Scientist: The target is a histidine phosphatase family protein from Kouleothrix sp.: MTDRLILIRHSQSRPAPGLAPSHYPLTELGRRRCRALAARLAAYAPDLIVASDERKTRETAALTAAHMGLPHVVAPDLHEHRREQVGWLAQEQFDASVQAGFAQPDARVFGEETFNQARDRFAGGVRAALAQHAGHRIAIVTHGTVLALFIAQHAGVAAMPFWHSLGMPAIVVVALPGYRLLEVVEQVRE

The starting nanobody, numbered sequentially, is: QVQLQESGGGLVQTGGSLRLSCKASGRTATVLTMAWSRQAPGKQREFVASILIYTGNTYYSGSVKGRFTVSRDNAKETVYLQMNDLKPEDSAVYYCAAAKKVDESGDLSLYKYWGRGTQVTVSS

Colleague: However plausible they seem, all structures and binding effects here are computed, not measured.

Scientist: So if I introduce S105T in the nanobody's CDR3, does binding go down?

Colleague: No, it is predicted to hold steady. Neither serine nor threonine makes lasting contact with the target here, so the starting design remains the incumbent, our best so far.

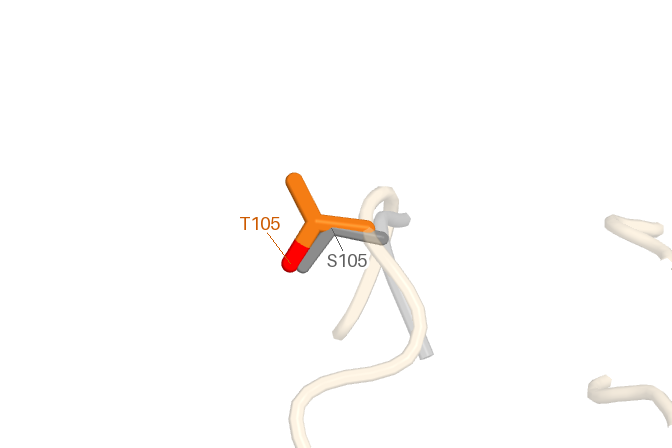
S105T, with the old side chain gray and the new one orange; target residues, blue in the close-ups, are too distant to appear. Only one of the repeated predictions is pictured each time, with dashes for its possible hydrogen bonds; the text goes by what most predictions agree on, which may be fewer bonds.

Scientist: Would you tell me where T30A with L32F, both in CDR1, stands relative to the incumbent?

Colleague: Far behind in predicted binding, with no reliable placement on the target. In the incumbent, the binder's Thr30 sits against the target's Phe162, Val184 and Glu186, hydrogen bonding to that glutamate, while Leu32 lies along target residues Leu181, Leu182 and Glu183. Alanine lacks the hydroxyl and phenylalanine adds bulk, so either could be responsible.

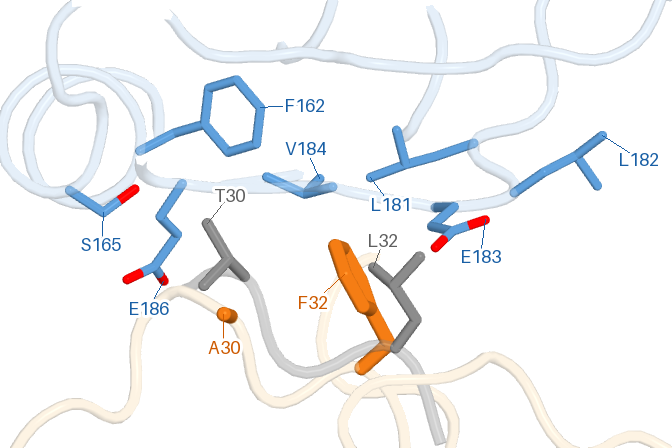
T30A and L32F with target residues including Phe162, Leu181, Leu182 and Glu186.

Scientist: Describe the predicted binding consequence of L32D with K101L.

Colleague: Decline, and a large one, leaving the binding mode uncertain. The target's Glu183 touches the binder's Leu32 and forms a salt bridge with its CDR3 residue Lys101. Aspartate would put a negative charge beside that glutamate while leucine removes a positive one, but their effects can't be separated.

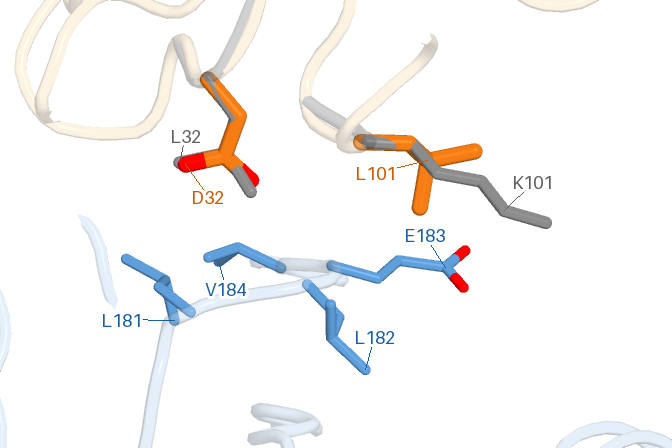
L32D and K101L, overlaid on the earlier pose, beside target residues Leu181 to Val184.

Scientist: If I introduce L110K in CDR3, does binding go down?

Colleague: No, the prediction is about the same. Neither side chain steadily engages the target, which probably explains why the new charge matters so little. The incumbent stays.

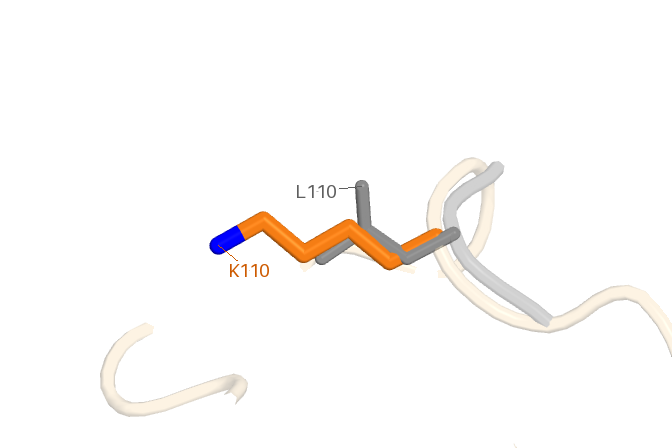
L110K, with no target residue near enough to draw.

Scientist: Where does A29M, in CDR1, stand against the incumbent?

Colleague: Far behind, by prediction. The binder's Ala29 rests against Pro161 in a target helix, and with methionine no trustworthy complex emerges. I infer that there is room for a methyl group but not a long side chain.

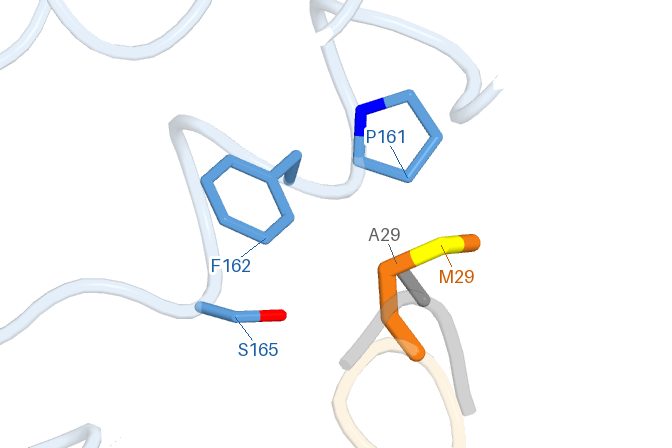
A29M beside the target's Pro161, Phe162 and Ser165.

Scientist: A verdict on the expected effect of R27Q in CDR1 with V102A in CDR3?

Colleague: None, roughly, so neither is kept. The binder's Arg27 hydrogen bonds to the backbone of the target's Ser165, whereas glutamine only grazes Ser165 and Glu186. At binder position 102, alanine preserves both valine's contact with the target's Leu182 and the hydrogen bond between their backbones, which needs no particular side chain.

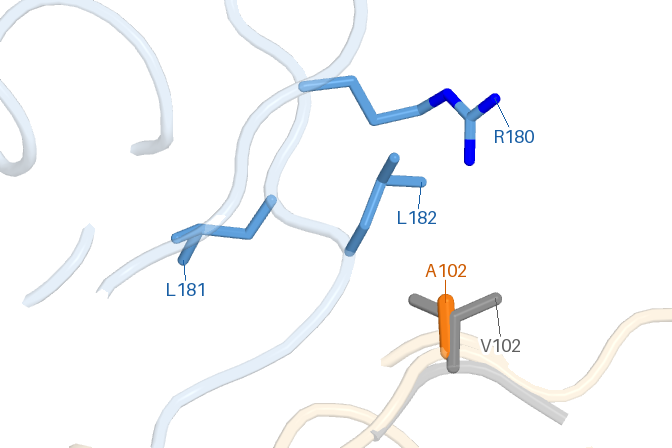
V102A beside the target's Arg180, Leu181 and Leu182.

Scientist: So if I introduce T30Q alone, does binding go down?

Colleague: Yes, predicted binding drops steeply, and the nanobody has no dependable pose. Glutamine can hydrogen bond, but it is probably too long for threonine's place among the target's Phe162, Val184 and Glu186. Polarity alone seems insufficient.

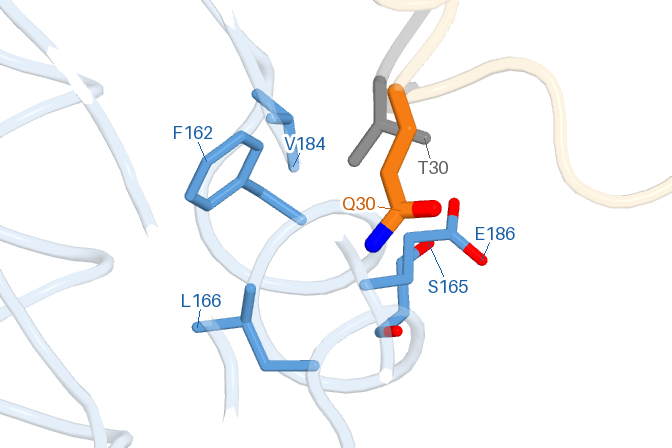
T30Q, overlaid on the earlier pose, near the target's Phe162, Val184 and Glu186.

Scientist: Where does T30L with K100W stand?

Colleague: Far behind the incumbent in the predictions, with no convincing docked arrangement. The binder's Lys100, in CDR3, forms a salt bridge with the target's Glu186 and pairs backbones with its Val184. These substitutions remove both polar side chains that bond to Glu186, a plausible cost, though either one's bulk could also matter.

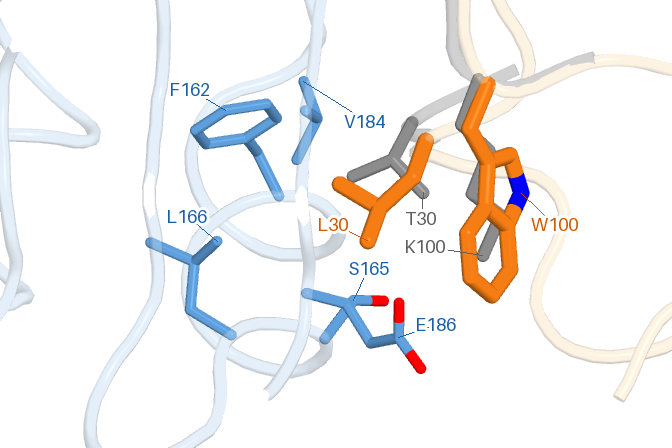
T30L and K100W near the target's Phe162, Val184 and Glu186.

Scientist: Sum up the prediction for A29L with T30F.

Colleague: Decline, a severe one. The complex is too uncertain to read contacts from. Two small binder residues, facing the target's Pro161 and Phe162 respectively, both grow, so crowding against that helix is a reasonable guess.

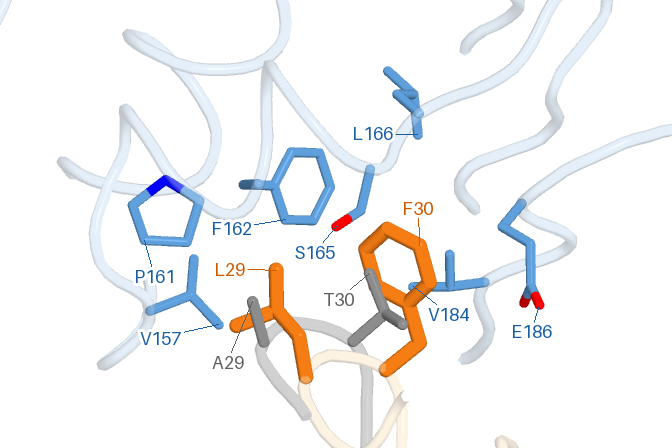
A29L and T30F with target residues including Pro161, Phe162 and Val184.

Scientist: If I introduce Y54R in CDR2, does binding go down?

Colleague: No, it is predicted to go up, and this design becomes the incumbent. The binder's Tyr54 lies against Gly156 and Val157 in a target loop, while arginine touches only Val157. Those contacts don't explain the gain.

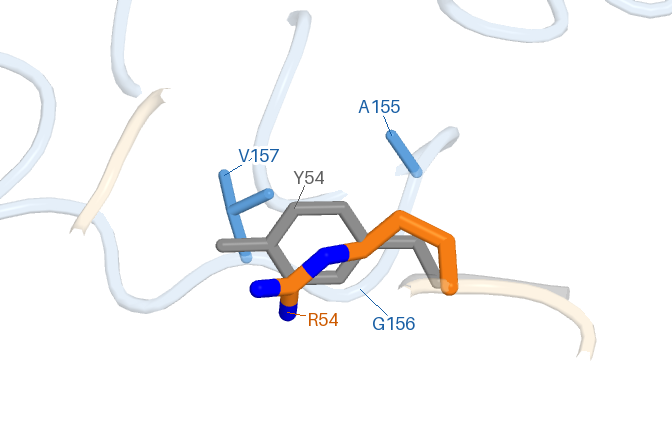
Y54R beside the target's Ala155, Gly156 and Val157.

Scientist: Where does R54S stand relative to this new incumbent?

Colleague: About level in predicted binding, so Arg54 stays. Serine gives up the contact with the target's Val157 and merely brushes Ala155, suggesting that close packing against this loop is dispensable.

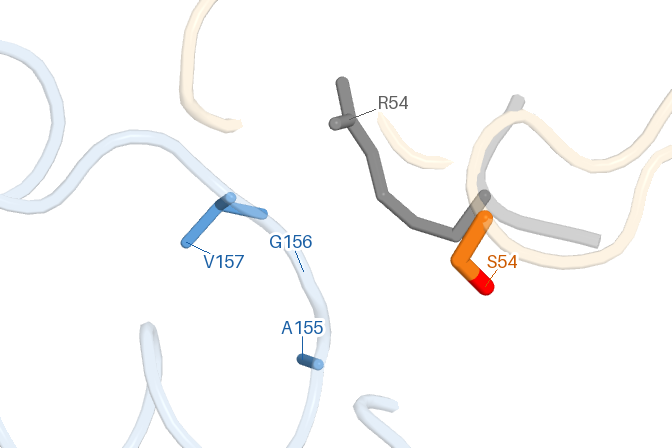
R54S beside the target's Ala155, Gly156 and Val157.

Scientist: Describe the computed consequence of T30F alone.

Colleague: Decline, by a wide margin. Phenylalanine still touches the target's Phe162, Val184 and Glu186 and also reaches Ser165 and Leu166, but the hydrogen bond to Glu186 is gone. Touching more residues apparently doesn't make up for threonine's fit and hydroxyl.

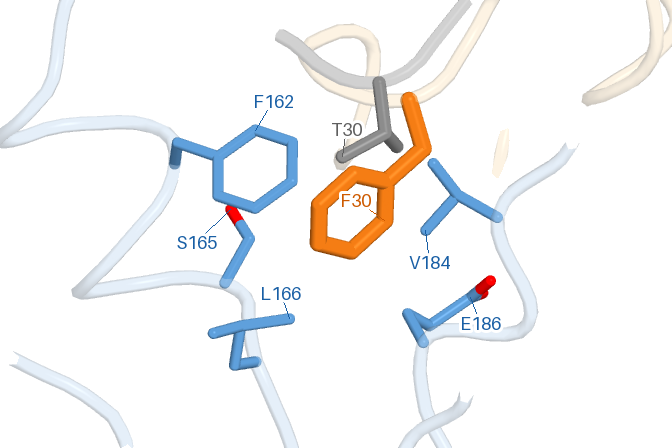
T30F among the target's Phe162, Ser165, Leu166, Val184 and Glu186.

Scientist: And if I introduce T30A by itself, does binding go down?

Colleague: Yes, it drops in the prediction, though less than with phenylalanine. Alanine keeps contact with the target's Phe162 and Val184 but loses Glu186, and the binder's Arg27 loses its bond to the target's Ser165 backbone. Since alanine is unlikely to crowd anything, threonine seems to contribute more than compactness.

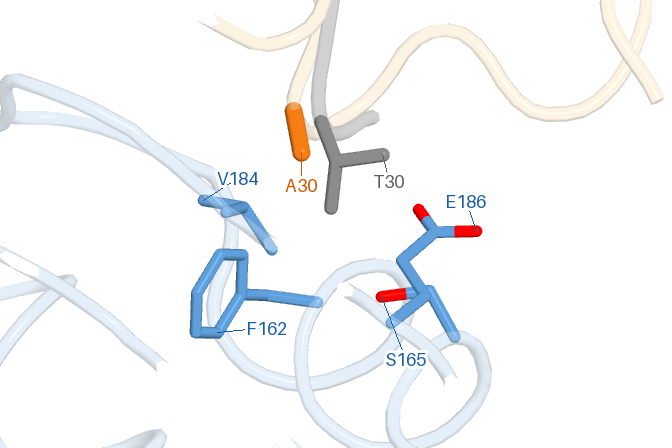
T30A near the target's Phe162, Ser165, Val184 and Glu186.

Scientist: Where does T55E, in CDR2, stand against the incumbent?

Colleague: Ahead in predicted binding, so it is carried forward with Arg54. The binder's Thr55 has no stable target contact, whereas glutamate lies against Arg180 on a target strand and forms a salt bridge. That arginine already pairs with the binder's Glu104 in the starting design, and a second acidic partner plausibly explains the gain. It comes even though the binder's Arg27 loses its hydrogen bond to the target's Ser165.

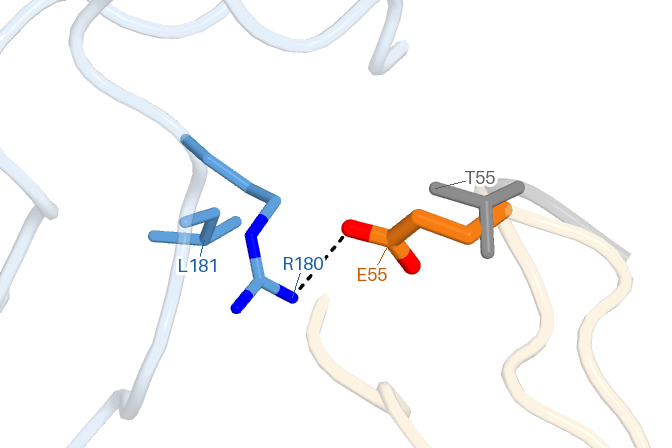
T55E beside the target's Arg180 and Leu181.

Scientist: A verdict on the predicted effect of T30W?

Colleague: Decline, and a steep one. Tryptophan contacts the target's Val157, Phe162 and Val184 and hydrogen bonds to Ser165, but no longer engages Glu186. The new bond appears not to compensate for the lost one or for accommodating so large a ring.

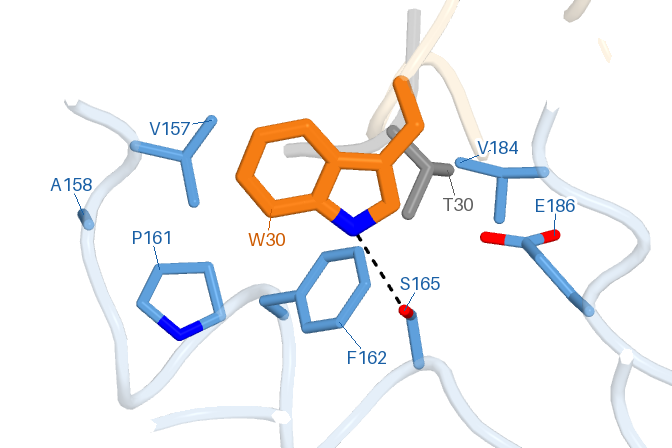
T30W with target residues including Val157, Phe162, Ser165 and Val184.

Scientist: If I introduce T30P with K101S, does binding go down?

Colleague: Yes, it is expected to drop sharply. Proline touches the target's Val157 and Phe162 but leaves Val184 and Glu186, and serine touches its Glu183 without lysine's salt bridge. The binder's Ala29 also leaves the target's Pro161, and Arg27 loses the hydrogen bond it makes in the incumbent to the target's His164 backbone. Proline may reshape CDR1, though this design can't isolate that.

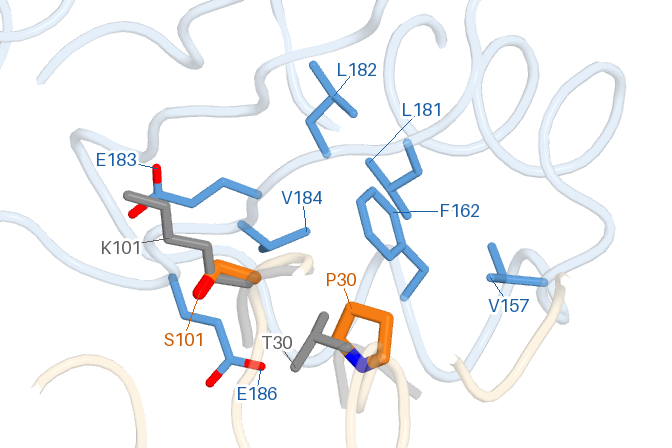
T30P and K101S with target residues including Val157, Phe162 and Glu183.

Scientist: Where does T30N with K101N stand?

Colleague: Behind the incumbent, as modelled. The binder's Asn30 keeps contact with the target's Phe162 and Val184 and hydrogen bonds to Ser165 and Glu186. However, its Asn101 touches the target's Glu183 without a salt bridge, its Leu32 loses contact with that glutamate, and its Arg27 loses the bond to the target's His164. Retaining a bond to Glu186 may limit the damage, but the loss can't be assigned to either substitution.

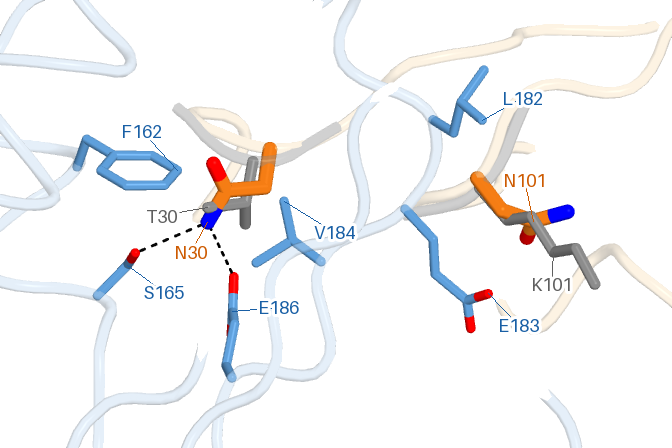
T30N and K101N with target residues including Phe162, Ser165, Glu183 and Glu186.

Scientist: Describe the predicted consequence of R54Y with A99V, the latter in CDR3.

Colleague: Improvement, and both are kept. By now the binder's Arg54 only skims the target's Ala155, and restoring tyrosine recovers contact with Gly156 and Val157. Binder position 99 has no steady target contact as alanine or valine, and Lys101 loses its salt bridge to the target's Glu183. The ring's packing might help, but arginine earlier outranks tyrosine and valine could act indirectly, so neither substitution earns the credit alone.

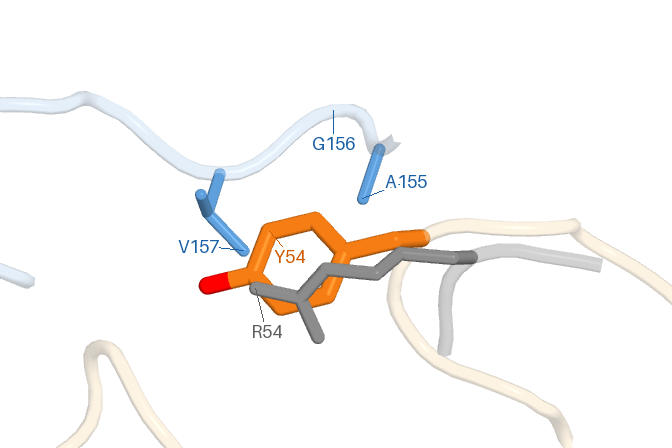
R54Y beside the target's Ala155, Gly156 and Val157.

Scientist: Which design is best overall?

Colleague: That one, which differs from the start by T55E and A99V. Its interface is confidently modelled and its predicted binding is far better than the starting design's: QVQLQESGGGLVQTGGSLRLSCKASGRTATVLTMAWSRQAPGKQREFVASILIYEGNTYYSGSVKGRFTVSRDNAKETVYLQMNDLKPEDSAVYYCAAVKKVDESGDLSLYKYWGRGTQVTVSS

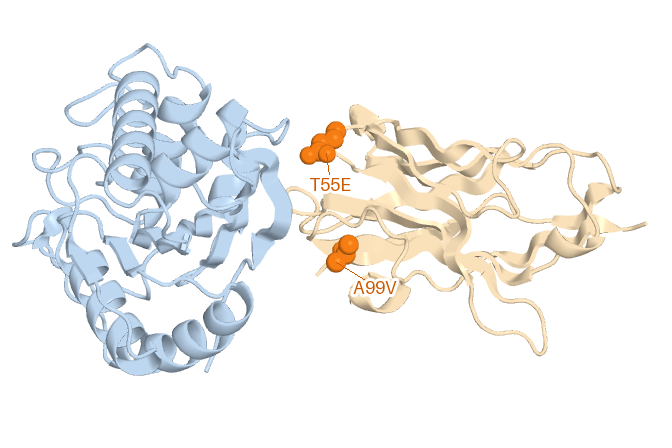
The final complex, target pale blue and binder pale orange, with side chains that differ from the start as orange spheres.

Scientist: So what does this target want from a binder?

Colleague: The predictions favor a binder that follows the target strand from Arg180 to Val184. Binder positions 100 and 102 make backbone hydrogen bonds to it, with valine or alanine apparently serving at 102, and hydrophobic Leu32 lies alongside. They also favor complementary charges: the binder's Glu55 and Glu104 for the target's Arg180, and its Lys100 for the target's Glu186. The binder's Lys101 stays against the target's Glu183, although that salt bridge seems optional.

In CDR1, they favor a small alanine at 29 against the target's Pro161, and especially threonine at 30, which fits against the target's Phe162 and Val184 while bonding to Glu186. Binder position 54 accepts varied side chains, and the substitutions at 105 and 110 change little. They argue against enlarging Ala29 or replacing Thr30 and, less certainly because the evidence comes from paired substitutions, against an acidic or aromatic residue at 32 or giving up the lysines at 100 and 101.